Q: A tryptophan stands out among the strand residues of this target, a CopG family transcriptional regulator. The binder is a 64-residue minibinder with three helices.

Target: MRTSFNIPDEVVAEFDRVWQDEGLANRSRAVREAMQEYVEAHDRLEAMTGEVVALVGFDYRHHEVIEELHGVQHEYQDVILNTSHTHQGEWCLESLFCRGDVARVRELTYRLRDFDGVRRVKHMLIRAD

Starting binder: SREASLRRLKPNALDFVRDKTGNNPEAIKQFRQAFDALEKNAGKMDDLQIGQQVSDALQKYASQ

The two are predicted to dock like this:
């Protein structure tokens, strides 16, 4: 579909700078990705029912939370199929591959966000029924 | 479809890379390239393979 918009020049200039810095090929591509991102920002676990398949990614300070984090992962073994883990300095990047009831996955993300040493928790849906 | 699933998760995966790397444009560019390659091969993968491949890309580019 071809369409047009009235947008202030300064907004367009800032947008153009950002997508060019990120290496996108043209403005049409950048606009499409921005629209997809806006739509996906409203794809919240809280609004879902049923089973999901997702990655849950987060980073944490290794020495501050490791024992408590292992306890949470053990408690949610019913939805965590496997994990991946990388250290960089004092921070670790963890990704949990999850499948199960969305309420359990949602609870897991809340439990992870409650730890002071965990700074970013993001779900990445692979499939939602 | 698997392609649609990858398109759906792409914004959140990019947002995670942006957050973790402090908006490093080279890391974002490299992750985007790796993700686009996964998207092209998505029809040949099941959910476990998709999860492993996305996780591997995150571990490689978000840890920078």
């Amino acid at each position: 579909m071809r369409t047009s918009f009235n947008i202030p020049d300064e907004v367009v200039a800032e947008f153009d700078r950002v997508w060019q810095d990120e290496g996108l090929a043209n403005r049409s591509r950048a606009v499409r990705e921005a629209m997809q991102e806006y739509v996906e920002a409203h794809d919240r676990l809280e609004a879902m029912t049923g089973e999901v398949v997702a990655l849950v990614g987060f980073d944490y300070r290794h020495h501050e939370v490791i024992e408590e984090l292992h306890g949470v992962q053990h408690e949610y073994q019913d939805v965590i199929l496997n994990t991946s883990h990388t250290h960089q300095g004092e921070w670790c990047l963890e990704s949990l591959f999850c499948r199960g009831d969305v309420a359990r996955v949602r609870e897991l993300t809340y439990r992870l966000r409650d730890f002071d040493g965990v700074r970013r928790v993001k779900h990445m849906l692979i499939r939602a029924d | 479809s698997r392609e649609a699933s990858l398109r759906r998760l792409k914004p959140n995966a990019l947002d995670f890379v942006r957050d973790k790397t402090g908006n490093n444009p080279e890391a974002i560019k490299q992750f985007r390239q790796a993700f686009d390659a996964l998207e092209k091969n998505a029809g040949k993968m099941d959910d476990l393979q998709i999860g492993q491949q996305v996780s591997d890309a995150l571990q490689k580019y978000a840890s920078q």

How is each variant judged?

A: Against the incumbent, the best design so far, which it replaces only by doing better. Every structure and change in binding here is a prediction, not a measurement. The starting binder has no reliable placement on the target.

Q: What would you expect from S5T, A13I, D19L and L48M in the binder?

A: Expect weaker binding, likely. Three swaps lie in helix 1 and L48M in helix 3, but neither design docks convincingly, so contacts offer no explanation.

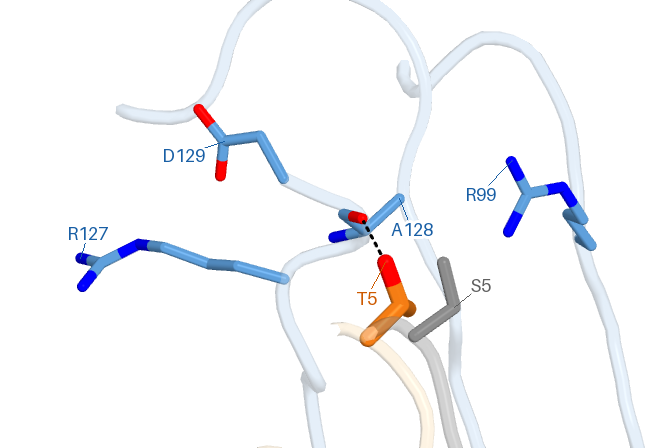
S5T near target Arg99, Arg127 and Asp129, with the old binder overlaid on the new pose, the old side chain gray, the new orange and target residues blue. Each close-up shows one of several predicted models, with close polar atoms joined by dashes; some don't hold up in repeat predictions, and the text doesn't count them.

Q: Does P25D help or hurt?

A: It is predicted to hurt. Helix 2 trades a rigid proline for an acid, and without a trustworthy pose the reason stays open.

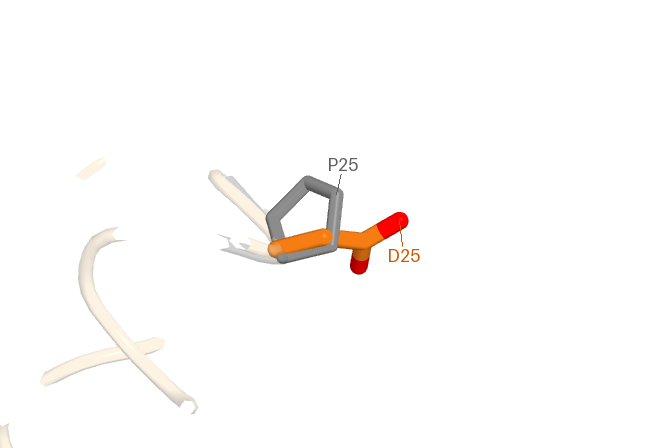
P25D, with the old binder overlaid on the new pose and no target residue close enough to draw.

Q: Briefly: D19F with R32N, and binding?

A: Predicted to impair it. Helix 1 trades an acid for an aromatic ring and helix 2 loses a positive charge, with placement still uncertain.

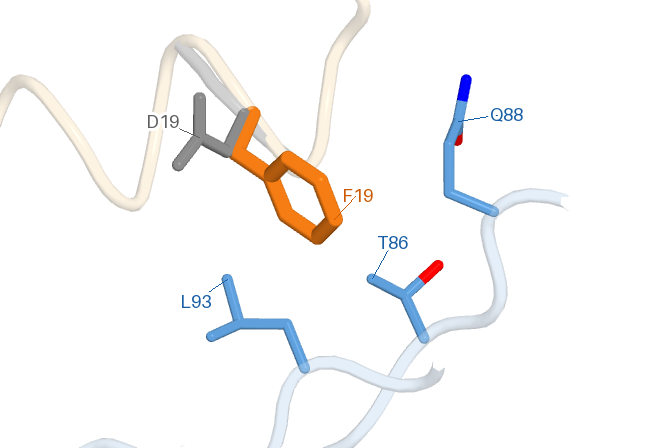
D19F near target Thr86, Gln88 and Leu93, with the old binder overlaid on the new pose.

Q: Assuming a variant with R8K, K20R, I28L and S55T were built, would it beat the incumbent?

A: Probably not; it is expected to fall short. These conservative swaps span all three helices and yield no dependable contacts to interpret.

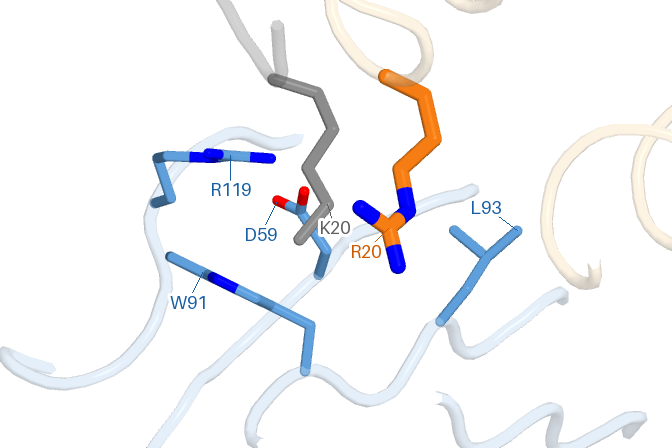
K20R near target Asp59, Trp91, Leu93 and Arg119.

Q: What would you expect from F16L alone?

A: Expect weaker binding, likely. Leucine keeps this helix 1 position hydrophobic, so the ring's size or shape may matter, though no settled pose shows how.

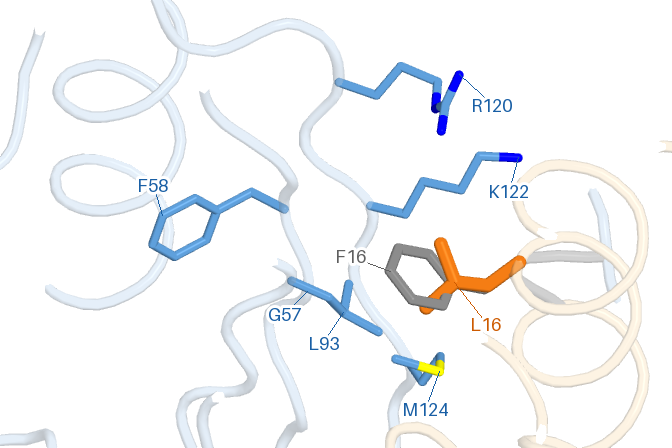
F16L near target Gly57, Phe58, Leu93 and Lys122.

Q: Do K20R, K29R, R32Q and Q59M help or hurt?

A: They help, by prediction, and this variant becomes the incumbent. A definite pose appears. Binder Arg20 lies against target Leu93 and forms a salt bridge with target Asp59, although the target's positive Arg119 is close. In helix 3, binder Met59 spreads over target Ser84, His85, Thr86, Leu93 and Glu94, plausibly because a flexible nonpolar chain can follow the strand surface. Binder Arg29 and Gln32 make no lasting contact, but no swap can be credited alone.

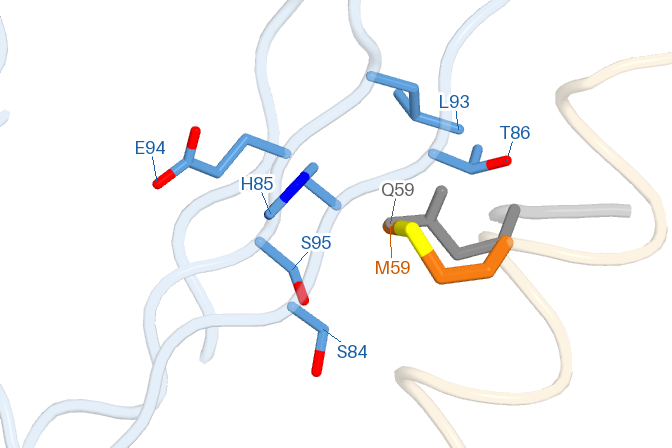
Q59M near target Ser84, His85, Thr86 and Leu93.

Q: Briefly: R8H, L48R and S55T, and binding?

A: Essentially no predicted effect, so the incumbent stays. The pose shifts, and binder His8 meets target Ile126, ending an approach to the like-charged target Arg44. Binder Arg48 trades packing against target Phe97 for a backbone hydrogen bond to target Asn82. Binder Thr55 reaches that phenylalanine but lacks serine's hydrogen bond to target Ser84. Gains and losses may cancel.

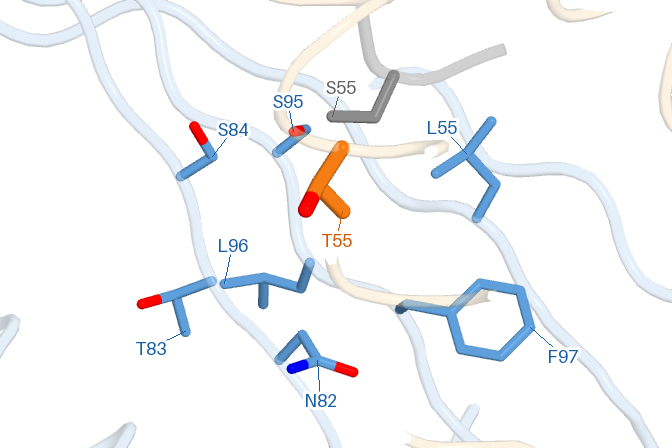
S55T near target Ser84, Ser95, Leu96 and Phe97.

Q: Assuming R20N with D47E were built, would it beat the incumbent?

A: Most likely, yes; predicted binding improves and both swaps carry forward. Binder Asn20 still touches target Asp59 and Leu93, giving up the salt bridge but also the repulsion from target Arg119. In helix 3, the longer Glu47 keeps the salt bridge to target Arg127 and adds contact with target Ile126. Either change could be responsible.

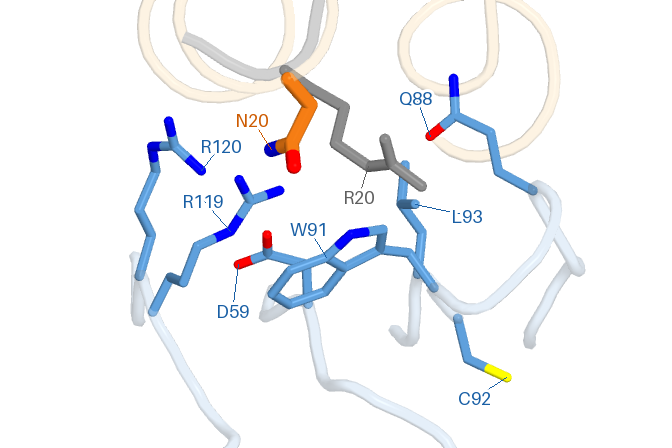
R20N near target Asp59, Leu93 and Arg119.

Q: What would you expect from A13M, G51E and L58F?

A: Expect much weaker binding, with no reliable pose. In the incumbent, Ala13 and Leu58 rest against target Met124, while Gly51 just grazes target Leu55, Phe97 and Ile126. All three swaps add bulk, and one brings charge toward a hydrophobic patch, so crowding or charge burial is plausible.

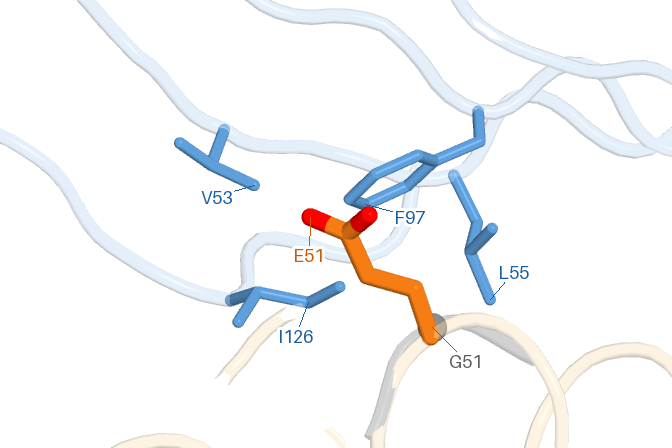
G51E near target Val53, Leu55, Phe97 and Ile126, overlaid on the earlier design's pose.

Q: Does N20W help or hurt?

A: It helps in the prediction, giving a new incumbent. Binder Trp20 keeps contact with target Asp59 and Leu93, hydrogen-bonds to that aspartate, and reaches target Arg120 and Lys122. An indole offers a broad face and a hydrogen-bond donor without charge, which probably suits this mixed surface. Nearby, binder Phe16 leaves target Phe58 for target Lys122 and Met124, while binder Asn12 loses a hydrogen bond.

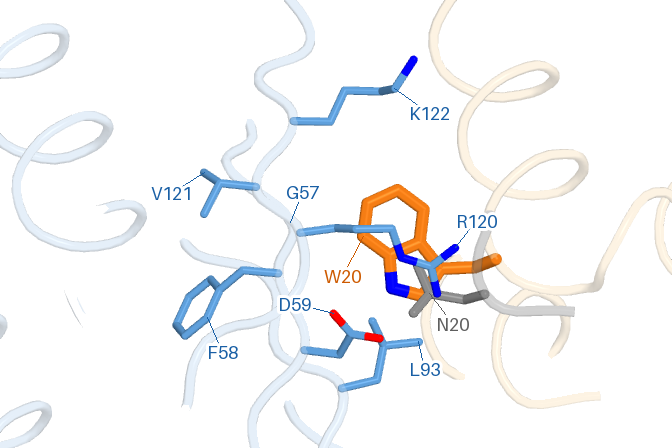
N20W near target Asp59, Leu93, Arg120 and Lys122.

Q: Briefly: S5A, W20M and M59K, and binding?

A: Predicted to impair it severely, leaving the placement uncertain. Binder Ala5 lacks the hydroxyl of Ser5, which bonds to the backbone of target Ile126. Binder Met20 cannot replace the indole's bond to target Asp59, and Lys59 puts charge where the binder's methionine lies across the strands. Any of these could contribute.

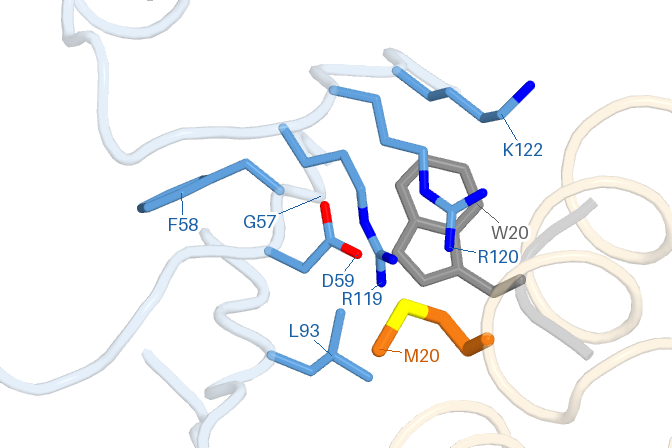
W20M near target Asp59, Leu93, Arg120 and Lys122.

Q: Would a variant with S5E, W20R, L58I and M59Q beat the incumbent?

A: Probably not; it is predicted to fall far short and has no clear pose. The same three binder positions change, along with Leu58, which touches target Met124. Binder Arg20 appears in an earlier incumbent with a defined pose, so it may not explain this alone.

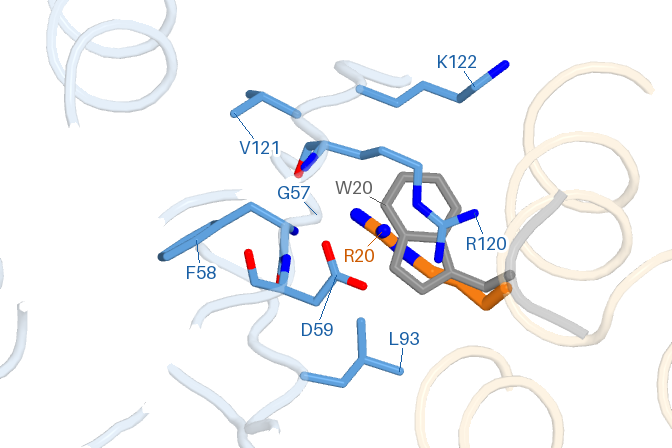
W20R near target Asp59, Leu93 and Arg120, overlaid on the earlier design's pose.

Q: What would you expect from L9H, A13L and E47D?

A: Expect stronger binding, probably; all three carry forward. The pose shifts. Where binder Leu9 touches target Met124 and Ile126, His9 meets target Asp43, His123, Met124 and Leu125, a partly polar patch that may suit its ring. Binder Leu13 only brushes target Met124, as alanine does, and Asp47 keeps the salt bridge to target Arg127. Binder Ser5 moves its hydrogen bond to the backbone of target Leu125. The gain may belong to the whole rearrangement.

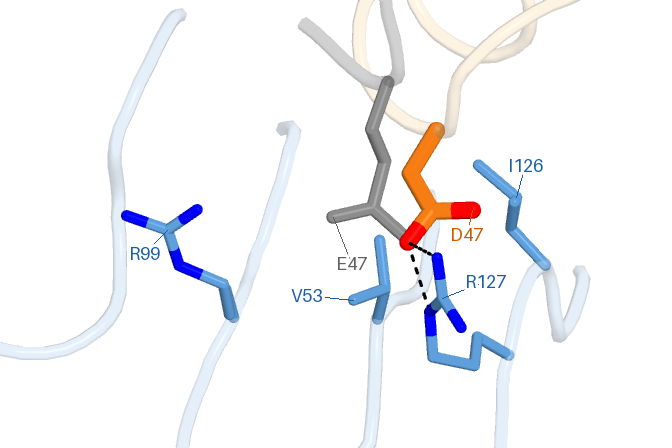
E47D near target Val53, Ile126 and Arg127.

Q: Do F16L, D19E, W20Y and L58I help or hurt?

A: They are predicted to hurt badly. Binder Phe16 spans target Gly57, Phe58, Asp59, Leu93, Arg120 and Lys122, whereas leucine retains only the glycine and lysine. Binder Tyr20 still lies against target Trp91 and bonds to its backbone, but lacks the hydrogen bond to target Asp59. Binder Glu19 and Ile58 keep their predecessors' partners, so suspicion falls on the aromatic positions.

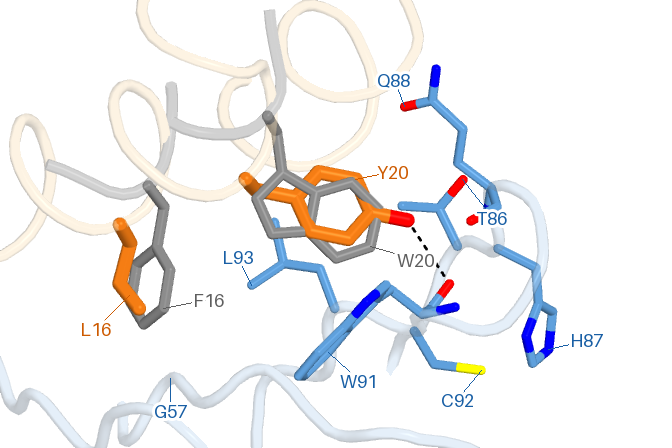
W20Y and F16L near target Gly57, Gln88, Trp91 and Leu93.

Q: Briefly: N12R and binding?

A: It sharply impairs predicted binding. In helix 1, Arg12 keeps asparagine's hydrogen bond to the backbone of target His123 and adds contacts with that residue and target Ala41, while binder Trp20 loses its backbone bond to target Gln88. The contacts hardly explain so large a drop, though a long, positive chain beside target Lys122 may be unwelcome.

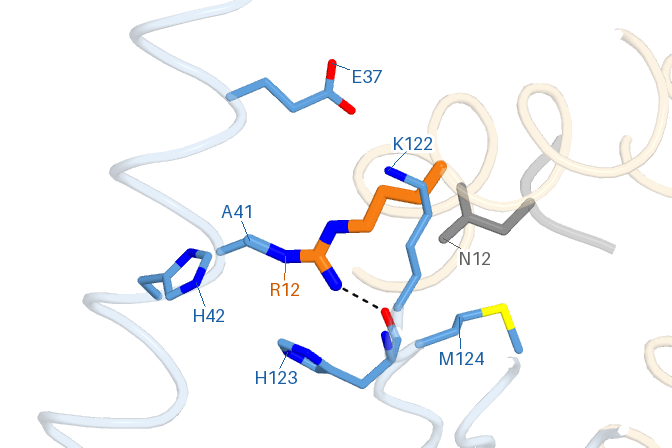
N12R near target Ala41, Lys122 and His123.

Q: Assuming D47L with M59L were built, would it beat the incumbent?

A: Probably not; its computed binding falls short. Binder Leu47 still touches target Val53 and Ile126 but cannot form the salt bridge with target Arg127. Binder Leu59, branched and shorter than methionine, loses target Thr86, Glu94 and Ser95. Both losses could matter.

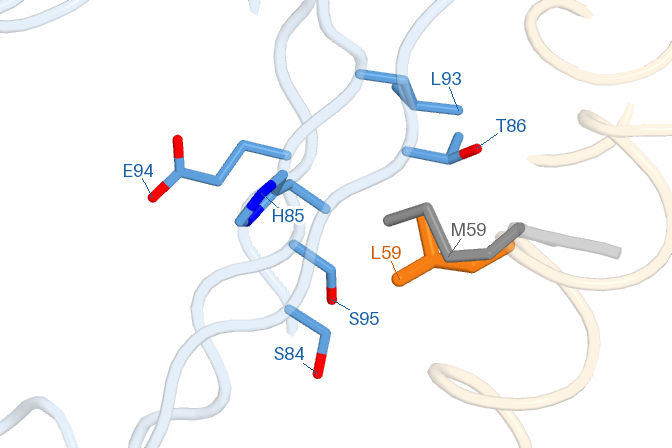
M59L near target Ser84, Thr86, Leu93 and Ser95.

Q: What would you expect from L6K and L48K?

A: Expect weaker binding, likely. Binder Leu6 and Leu48 cover target Met124 and Phe97 respectively. In their place, Lys6 has no stable partner and Lys48 only skims the phenylalanine. Lysine presumably prefers water to these nonpolar surfaces.

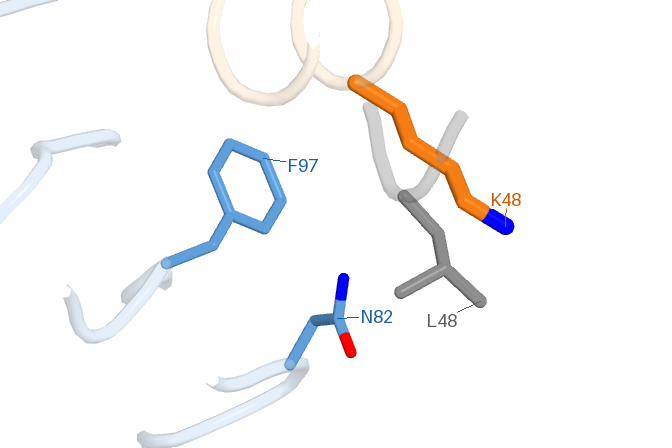
L48K near target Asn82 and Phe97.

Q: Do N12D, F16L and M59F help or hurt?

A: They hurt greatly, as modelled. Binder Asp12 takes over the salt bridge to target Lys122 from binder Asp15 and loses the bond to the backbone of target His123. Binder Leu16 keeps only target Leu93 and Arg120. Binder Phe59 meets the same partners as methionine, so the helix 1 swaps look likelier causes.

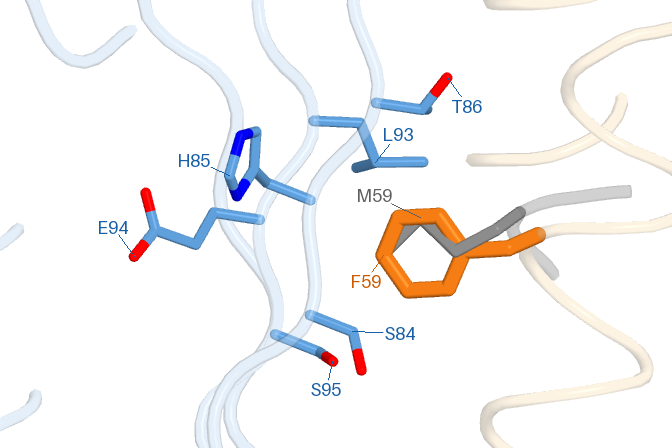
M59F near target Ser84, His85, Thr86 and Leu93.

Q: Briefly: R2P, R8L, S55Q and M59Q, and binding?

A: Predicted to impair it, so the incumbent stays. Binder Pro2 retains little contact with target Ile126, and Leu8 forfeits a salt bridge to target Asp43. Binder Gln55 adds hydrogen bonding to target Asn82, while Gln59 exchanges methionine's broad packing for a bond to the backbone of target His85. The new polar contacts apparently do not repay the losses.

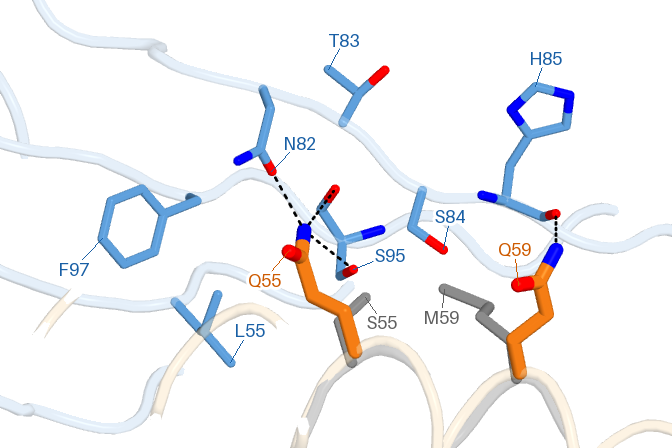
S55Q and M59Q near target Asn82, His85 and Ser95.

Q: What is the best design overall?

A: It carries L9H, A13L, K20W, K29R, R32Q and Q59M, and is predicted to bind far better than the start, with a confident interface.

Best binder: SREASLRRHKPNLLDFVRDWTGNNPEAIRQFQQAFDALEKNAGKMDDLQIGQQVSDALMKYASQ

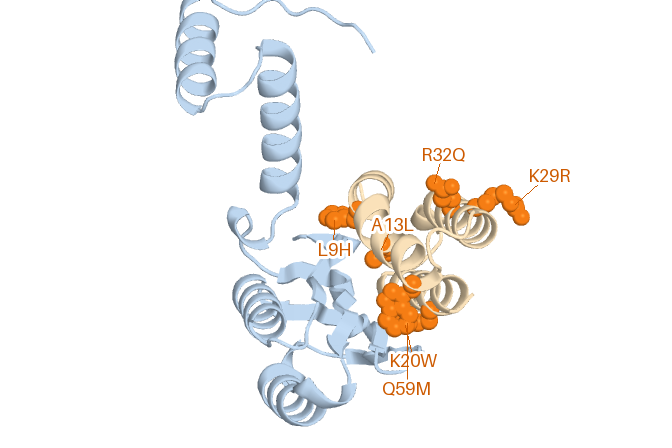
The whole complex, target pale blue and binder pale orange, with side chains that differ from the start as orange spheres.

Q: What does this target want from a binder?

A: The predictions favor helices 1 and 3 lying across its strands. Single swaps support three binder positions: tryptophan at 20, bonding to target Asp59 beside target Trp91; phenylalanine over leucine at 16; and compact, neutral asparagine over arginine at 12. Combined swaps suggest flexible methionine at binder position 59, leucines at 6 and 48, histidine at 9, and an acid at 47 facing target Arg127. They disfavor charge against the target's hydrophobic patches, and possibly added bulk at binder positions 51 and 58.